# Designing a nanobody against holo-[acyl-carrier-protein] synthase

The target is bacterial holo-[acyl-carrier-protein] synthase: MVGIDIVDISRIGDVVKKYGDKFLSRVFTQQELEYAGKKRRMYESLAGRFAAKEAFIKAYGKRVGWREIEIIQRGGKPSIQCRGRLYEDVSISHERAYAVAVVMIGKGE

The starting nanobody, numbered sequentially along its chain: EVQLVESGGGVVQPGGSLRLSCVASRITSKITVGAWYRQTPGNQRDWLATIIGKRVTTYADSVKGRFTVSRDNAKNTVYLQMNSLRPEDTALYYCRDRDGDYWGQGTLVTVSS

The two are predicted to dock like this:
Amino acid sequence: MVGIDIVDISRIGDVVKKYGDKFLSRVFTQQELEYAGKKRRMYESLAGRFAAKEAFIKAYGKRVGWREIEIIQRGGKPSIQCRGRLYEDVSISHERAYAVAVVMIGKGE
Amino acid sequence: EVQLVESGGGVVQPGGSLRLSCVASRITSKITVGAWYRQTPGNQRDWLATIIGKRVTTYADSVKGRFTVSRDNAKNTVYLQMNSLRPEDTALYYCRDRDGDYWGQGTLVTVSS
Repeated sequence: MVGIDIVDISRIGDVVKKYGDKFLSRVFTQQELEYAGKKRRMYESLAGRFAAKEAFIKAYGKRVGWREIEIIQRGGKPSIQCRGRLYEDVSISHERAYAVAVVMIGKGE
Repeated sequence: EVQLVESGGGVVQPGGSLRLSCVASRITSKITVGAWYRQTPGNQRDWLATIIGKRVTTYADSVKGRFTVSRDNAKNTVYLQMNSLRPEDTALYYCRDRDGDYWGQGTLVTVSS
């Protein structure tokens, strides 16, 4: 299964301004927020992770919570940890105002 | 025009403490993500600490354990508590709202015996 999502980076900023901790703690893990807080372009990093979670949900095909999906960095490459499994077929890219993510999940769920 | 206002700088001896404050000049300019930087003459601004929401904090290695960032939502204010100050902490300290392009004017911290 293949999932793709695109996110307007400024929209992430707007949602954070409006909802603050409610949005951040509902969607992102502590480690994801700490990683993003170190980045010069923090909302770009958050938007990429949001897009990756959306792409994963589309590819996964089962009910899953936002914080059950964790984007992790290994050697500069993103992967997804979810329910004790590691999914390595993940790509995240940014262009100016947008972040895009693609996730591929093999057959067998 | 929106400005961030830093305050709390001053002269302190090594080992001392200061608390810096950062507040937005307009109520509609809520600080959503607060970040602290410092700058010495001839150098770029160095990132020190970021607070996201109320609880998520991250620090540069150079200040971890000595500096603490916090916020008071009722006052729309972000704080930087600086402990165990050293002469190399002497700099102009800036706050920034990472949500926008706003910088404060800076507050000077001088650590000298």

All structures and changes in binding described here come from computation, and none has been checked by experiment.

## CDR2 beside target Asp21

Problem: What happens on changing binder arginine 55 to threonine?

Solution: Computed binding stays about the same, and the starting design is retained. Arg55 only grazes target Asp21, whereas Thr55 hydrogen-bonds to it through both backbone and side chain. The new bonds may do little more than replace bonds to water.

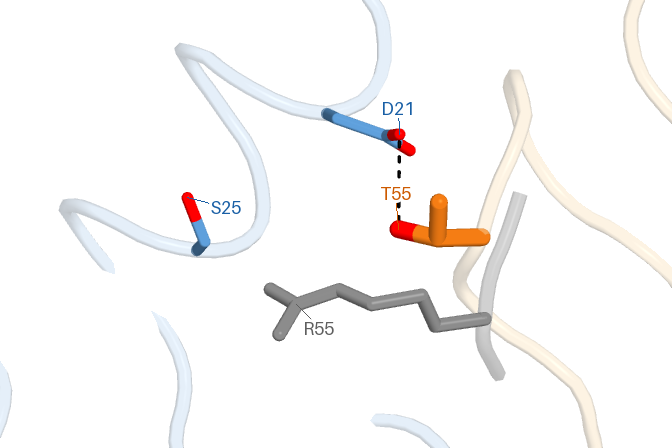
Arginine 55 to threonine near target Asp21 and Ser25, with the old side chain gray, the new one orange and target residues blue. The close-ups each come from a single predicted structure, whose polar contacts are dashed; the description keeps to bonds found in a majority of the models.

Problem: What about binder glycine 53 to alanine together with lysine 54 to serine?

Solution: The modelled interaction is essentially unchanged, so neither substitution is kept. Gly53 brushes target Asp21 and Leu24, while Ala53 rests against Asp21. Ser54 keeps the backbone hydrogen bond that Lys54 makes to Asp21 and adds one from its hydroxyl, again without evident benefit.

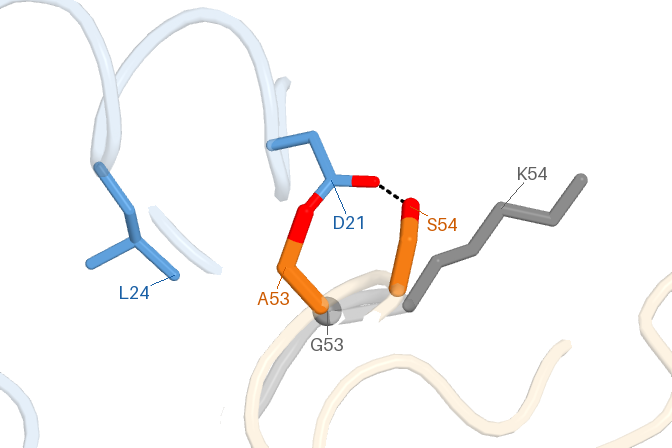
Glycine 53 to alanine and lysine 54 to serine, beside target Asp21 and Leu24.

## Around target Gly37 and Lys38

Problem: How does the binder fare with threonine 50 to tyrosine in CDR2 and arginine 98 to tryptophan in CDR3?

Solution: Computed binding goes down, and the starting design stays. Thr50 hydrogen-bonds to the backbone of target Gly37, and Arg98 to the backbone of target Lys39 and Arg40. The altered binder cannot be placed reliably, so its contacts are unknown. Large rings may fit poorly so near the target's backbone.

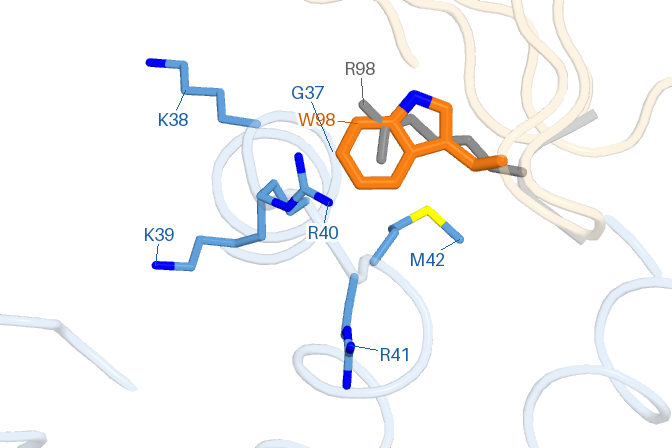
Arginine 98 to tryptophan, with the target stretch from Gly37 to Met42.

Problem: What follows from binder threonine 50 to glutamine and threonine 58 to tyrosine?

Solution: The pair is computed to be unfavorable and is dropped. Both CDR2 threonines lie against target Gly37, and Thr58 also meets target Lys38. No dependable binding arrangement emerges for their replacements. Glycine allows a close approach, which may leave little room for longer side chains.

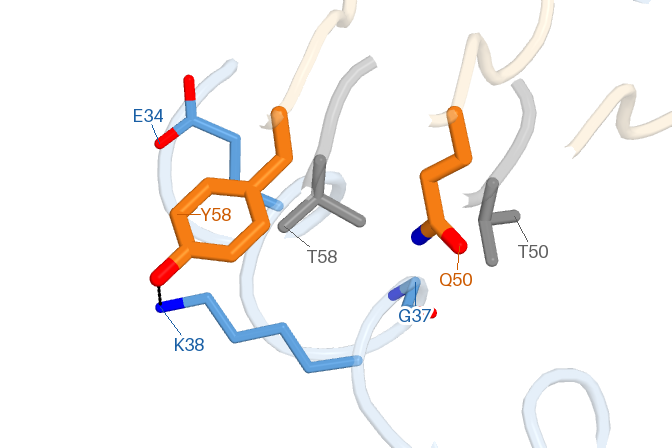
Threonine 50 to glutamine and threonine 58 to tyrosine, near target Glu34, Gly37 and Lys38.

## The CDRs around target Arg40 to Tyr43

Problem: What is the effect of binder valine 33 to proline in CDR1, combined with glycine 53 to alanine?

Solution: The modelled interaction gets much stronger, making this the best design so far. Pro33 gives up valine's contact with target Met42, while Ala53 settles against target Gly20 and Asp21. The binder shifts: its Trp47 hydrogen-bonds to the backbone of target Gly37, its Arg55 gains contact and a backbone hydrogen bond with Asp21, and its Thr58 leaves target Lys38.

Proline may help indirectly by shaping CDR1, but neither substitution is tested alone. Both are carried forward, and the next designs start from this shifted interface.

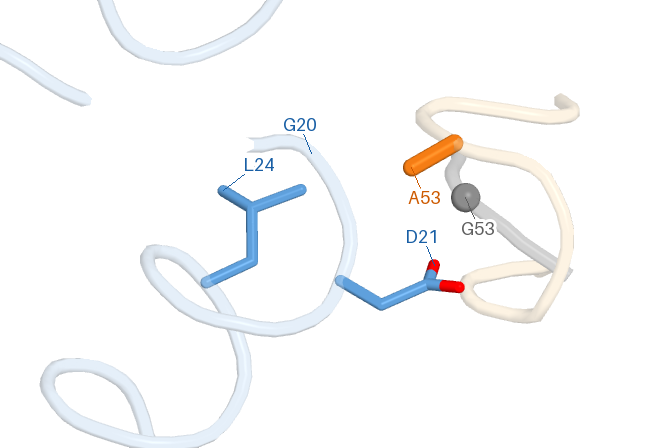
Glycine 53 to alanine, with target Gly20, Asp21 and Leu24.

Problem: How does the binder's CDR3 respond to aspartate 99 to phenylalanine and aspartate 101 to tyrosine?

Solution: Computed binding falls far below that of the best design so far, and the pair is discarded. Phe99 still touches target Tyr43 but lacks aspartate's hydrogen bonds to the backbone of Met42 and Tyr43. Tyr101 lies against target Arg41, where Asp101 forms salt bridges with both Arg40 and Arg41. Binder Gly100 also loses its backbone bond to Arg40. Ring contacts seem a poor exchange for carboxylates at this positively charged loop.

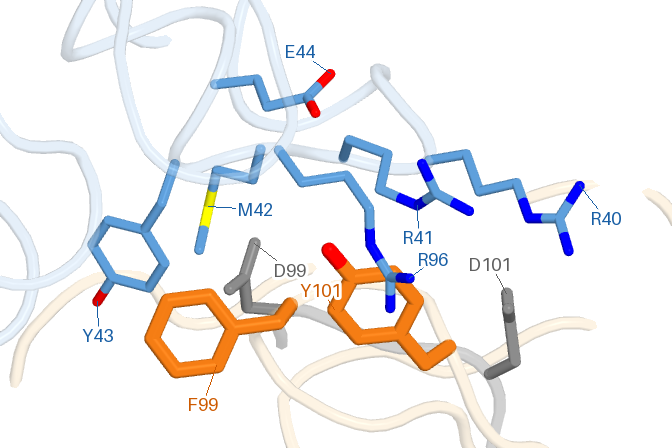
Aspartate 99 to phenylalanine and aspartate 101 to tyrosine, near target Arg40, Arg41, Met42 and Tyr43.

Problem: What comes of binder aspartate 99 to tyrosine with glycine 100 to lysine?

Solution: This design is computed to be strongly unfavorable and is set aside. Tyr99 touches target Lys17 and Tyr43 but forfeits the hydrogen bonds to the target's backbone. Lys100 finds no lasting partner, whereas Gly100 bonds backbone to backbone with target Arg40. Binder Asp101 also loses its salt bridge to target Arg41, suggesting that these polar contacts depend on one another.

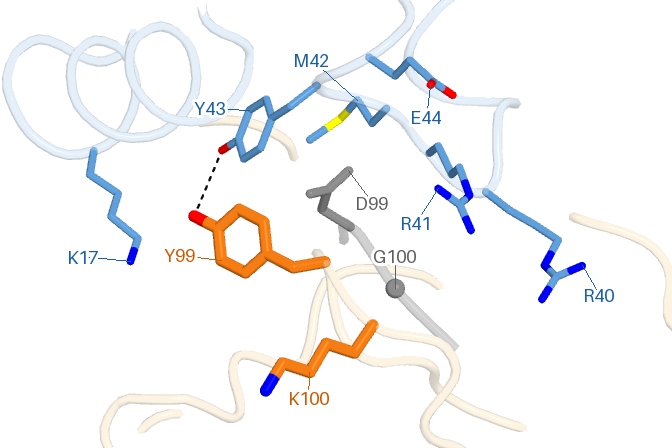
Aspartate 99 to tyrosine and glycine 100 to lysine, with target Lys17 and Arg40 through Glu44.

## Near target Leu33 and Arg40

Problem: Where do binder valine 56 to proline and arginine 96 to lysine lead?

Solution: The modelled interaction gets much weaker, so neither is adopted. In CDR2, Val56 touches target Asp21, Leu24 and Leu33, and Pro56 holds none of them. In CDR3, Lys96 keeps arginine's contact with target Arg40 and adds a hydrogen bond to its backbone. The binder moves, with its Ala53 and Arg98 bonding to Asp21 in place of Arg55. Losing the hydrophobic contact with the leucines is a plausible cause.

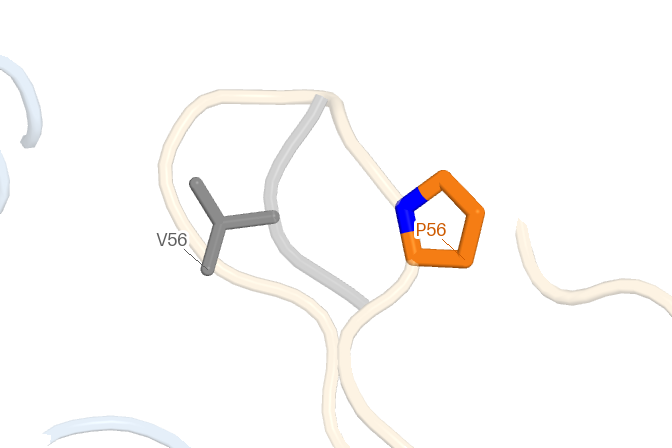
Valine 56 to proline, with the earlier binder overlaid on the new placement and no target residue near enough to draw.

Problem: What does binder threonine 58 to valine do by itself?

Solution: Computed binding goes up, and Val58 joins Pro33 and Ala53 in the best design so far. Thr58 touches target Glu34, while valine reaches Leu33 as well. A methyl in place of a hydroxyl probably suits the leucine without demanding more space. Meanwhile, binder Asp101 trades its salt bridge with target Arg41 for closer contact with Arg40.

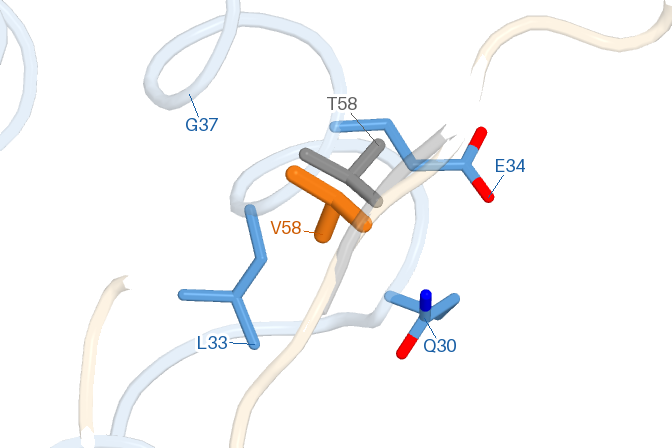
Threonine 58 to valine, among target Gln30, Leu33, Glu34 and Gly37.

## Between target Asp21 and Met42

Problem: What results from binder arginine 55 to valine plus arginine 98 to lysine?

Solution: Computed binding drops sharply, and the pair is not kept. In the best design so far, Arg55 makes a salt bridge and a backbone hydrogen bond with target Asp21, and Arg98 leans on target Met42. The new complex is too uncertain to interpret, although valine cannot supply that salt bridge.

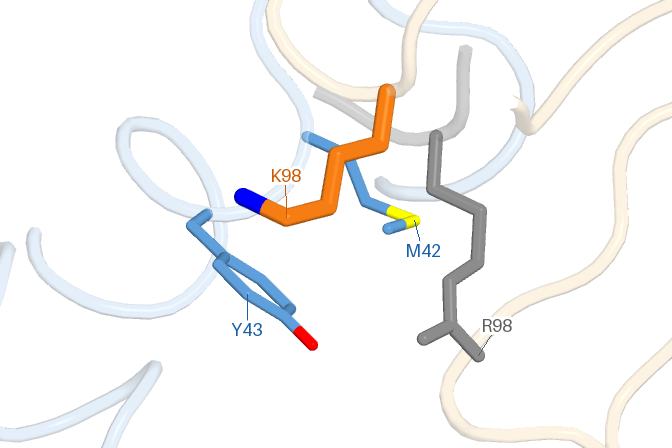
Arginine 98 to lysine, beside target Met42 and Tyr43.

Problem: How do binder alanine 53 to proline and aspartate 99 to phenylalanine fare together?

Solution: They are computed to be highly unfavorable and are left behind. Ala53 sits against target Gly20, and Asp99 bonds to the backbone of target Met42 and Tyr43. With no trustworthy placement for the new design, the cause is uncertain. Phenylalanine's side chain cannot make those bonds, and proline may distort CDR2.

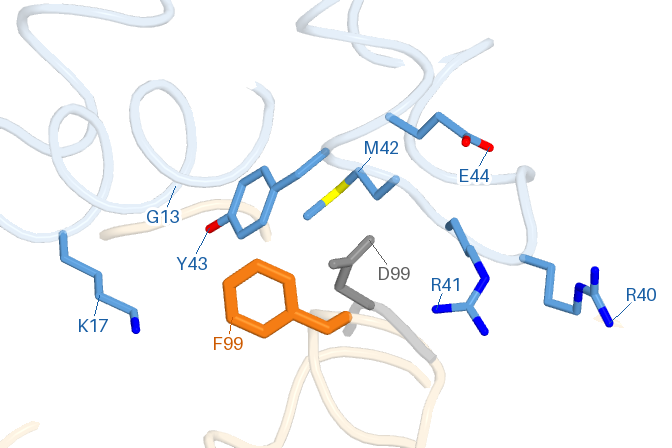
Aspartate 99 to phenylalanine, with target Gly13, Lys17 and Arg40 through Glu44.

Problem: What changes with binder threonine 50 to serine and arginine 55 to isoleucine?

Solution: The modelled interaction weakens greatly, and the best design so far stands. Ser50 preserves threonine's contacts with target Gly37. Ile55 keeps the contact and backbone bond with target Asp21 but loses the salt bridge. Among other changes, binder Ile52 parts from target Met42, binder Val58 parts from target Leu33, and binder Arg96 approaches the like-charged target Arg40. Poorer charge pairing and a looser fit may both contribute.

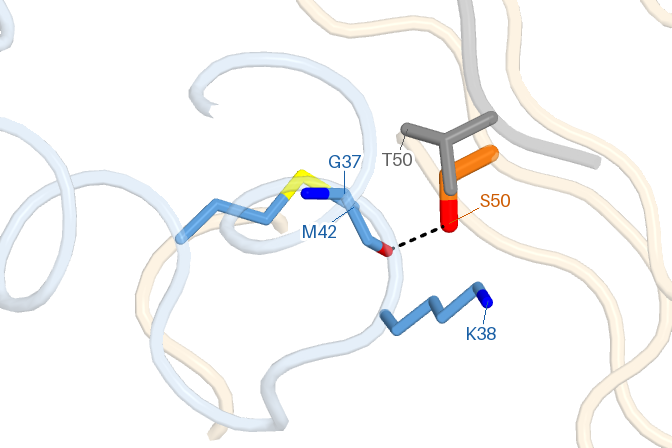
Threonine 50 to serine, near target Gly37, Lys38 and Met42.

Problem: What if the only substitution is binder isoleucine 52 to tyrosine?

Solution: Computed binding goes down steeply, so Ile52 stays. This CDR2 residue nestles among target Leu24, Leu33 and Met42. Tyrosine keeps those contacts, reaches target Gly37 and Leu46, and hydrogen-bonds to the backbone of Leu33 and Gly37. Its own contacts therefore do not explain the loss. The ring may displace its neighbors, since binder Arg55 loosens against target Asp21 and binder Arg96 loses a bond to the backbone of target Lys39.

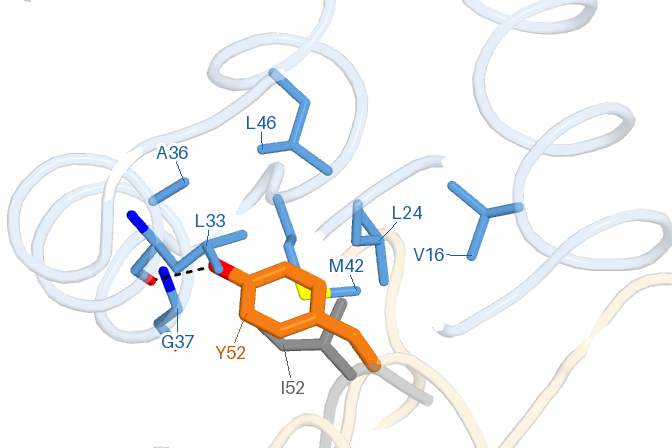
Isoleucine 52 to tyrosine, among target Leu24, Leu33, Gly37, Met42 and Leu46.

Problem: And binder alanine 53 to tyrosine alone?

Solution: It is computed to be very unfavorable, and alanine remains. Tyr53 keeps the contact with target Gly20 and adds Lys17. However, binder Arg55 no longer lies closely against target Asp21, and binder Gly100 loses its backbone bond to target Arg40. Bulk here appears to disturb the seating of both CDR2 and CDR3.

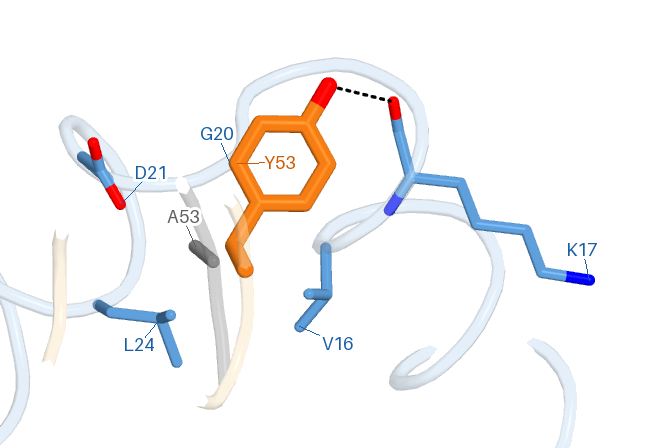
Alanine 53 to tyrosine, beside target Lys17, Gly20 and Asp21.

Problem: What is the outcome of binder isoleucine 52 to methionine with aspartate 101 to tryptophan?

Solution: The modelled interaction gets weaker, and both are dropped. Met52 gains target Ala36 and Gly37 but lets go of Leu24. Trp101 rests against target Arg41, giving up aspartate's salt bridge to Arg40. Binder Asp99 also loses its bond to the backbone of target Met42. Either substitution could be responsible.

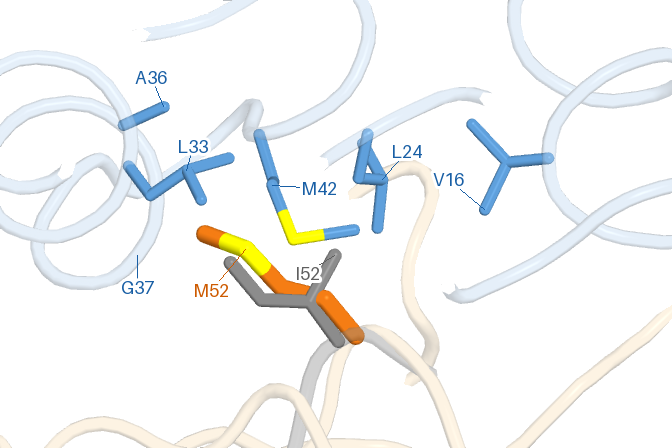
Isoleucine 52 to methionine, among target Leu24, Leu33, Ala36, Gly37 and Met42.

Problem: What happens with binder valine 56 to threonine and arginine 98 to lysine?

Solution: Computed binding goes up, and both substitutions are kept. Thr56 retains valine's contacts with target Leu24 and Leu33 while adding backbone and side-chain hydrogen bonds to target Asp21. Lys98 touches target Met42 as arginine does, and binder Tyr37 loses a bond to the backbone of target Lys38. Threonine's mix of a valine-like shape and a hydroxyl may explain the gain, though its effect cannot be separated from lysine's.

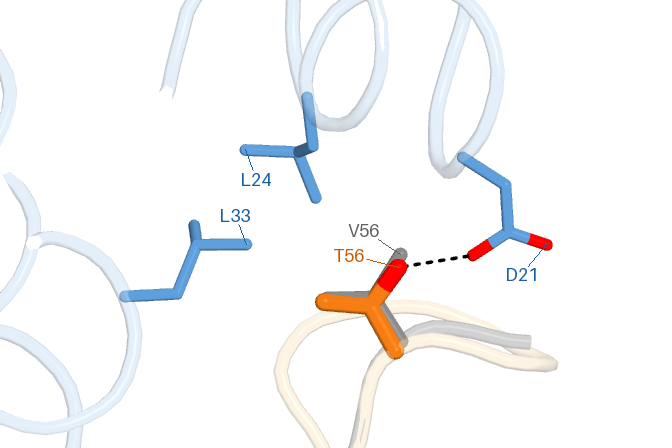
Valine 56 to threonine, with target Asp21, Leu24 and Leu33.

## The whole interface

The best design overall combines valine 33 to proline, glycine 53 to alanine, valine 56 to threonine, threonine 58 to valine and arginine 98 to lysine. Its predicted binding is far stronger than that of the starting nanobody.

Its sequence: EVQLVESGGGVVQPGGSLRLSCVASRITSKITPGAWYRQTPGNQRDWLATIIAKRTTVYADSVKGRFTVSRDNAKNTVYLQMNSLRPEDTALYYCRDKDGDYWGQGTLVTVSS

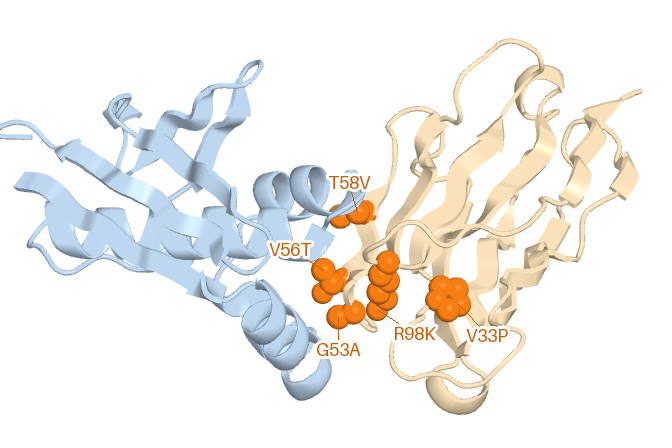
The final complex, with the target pale blue, the binder pale orange and side chains that differ from the start as orange spheres.

In the binder's CDR2, the predictions favor mostly compact side chains: Thr50 bonding to the backbone of target Gly37, a small Ala53 against target Gly20 and Asp21, and branched, hydrophobic Ile52 and Val58 around target Leu33. Target Asp21 is best served by binder Arg55 and Thr56, the latter also covering target Leu24 and Leu33. Pro33 in CDR1 accompanies this arrangement without a steady contact of its own.

In CDR3, they favor Asp99 bonding to the backbone of target Met42 and Tyr43, Gly100 and an acidic Asp101 holding target Arg40, and the long side chain of Lys98 against Met42.

The predictions argue against tyrosine at binder position 52 or 53. On the less direct evidence of paired substitutions, they also disfavor aromatics at 50, 58, 98, 99 and 101, lysine at 100, proline at 53 or 56, and valine or isoleucine at 55. Overall, they favor modest substitutions that keep both loops seated over larger ones that merely touch more of the target.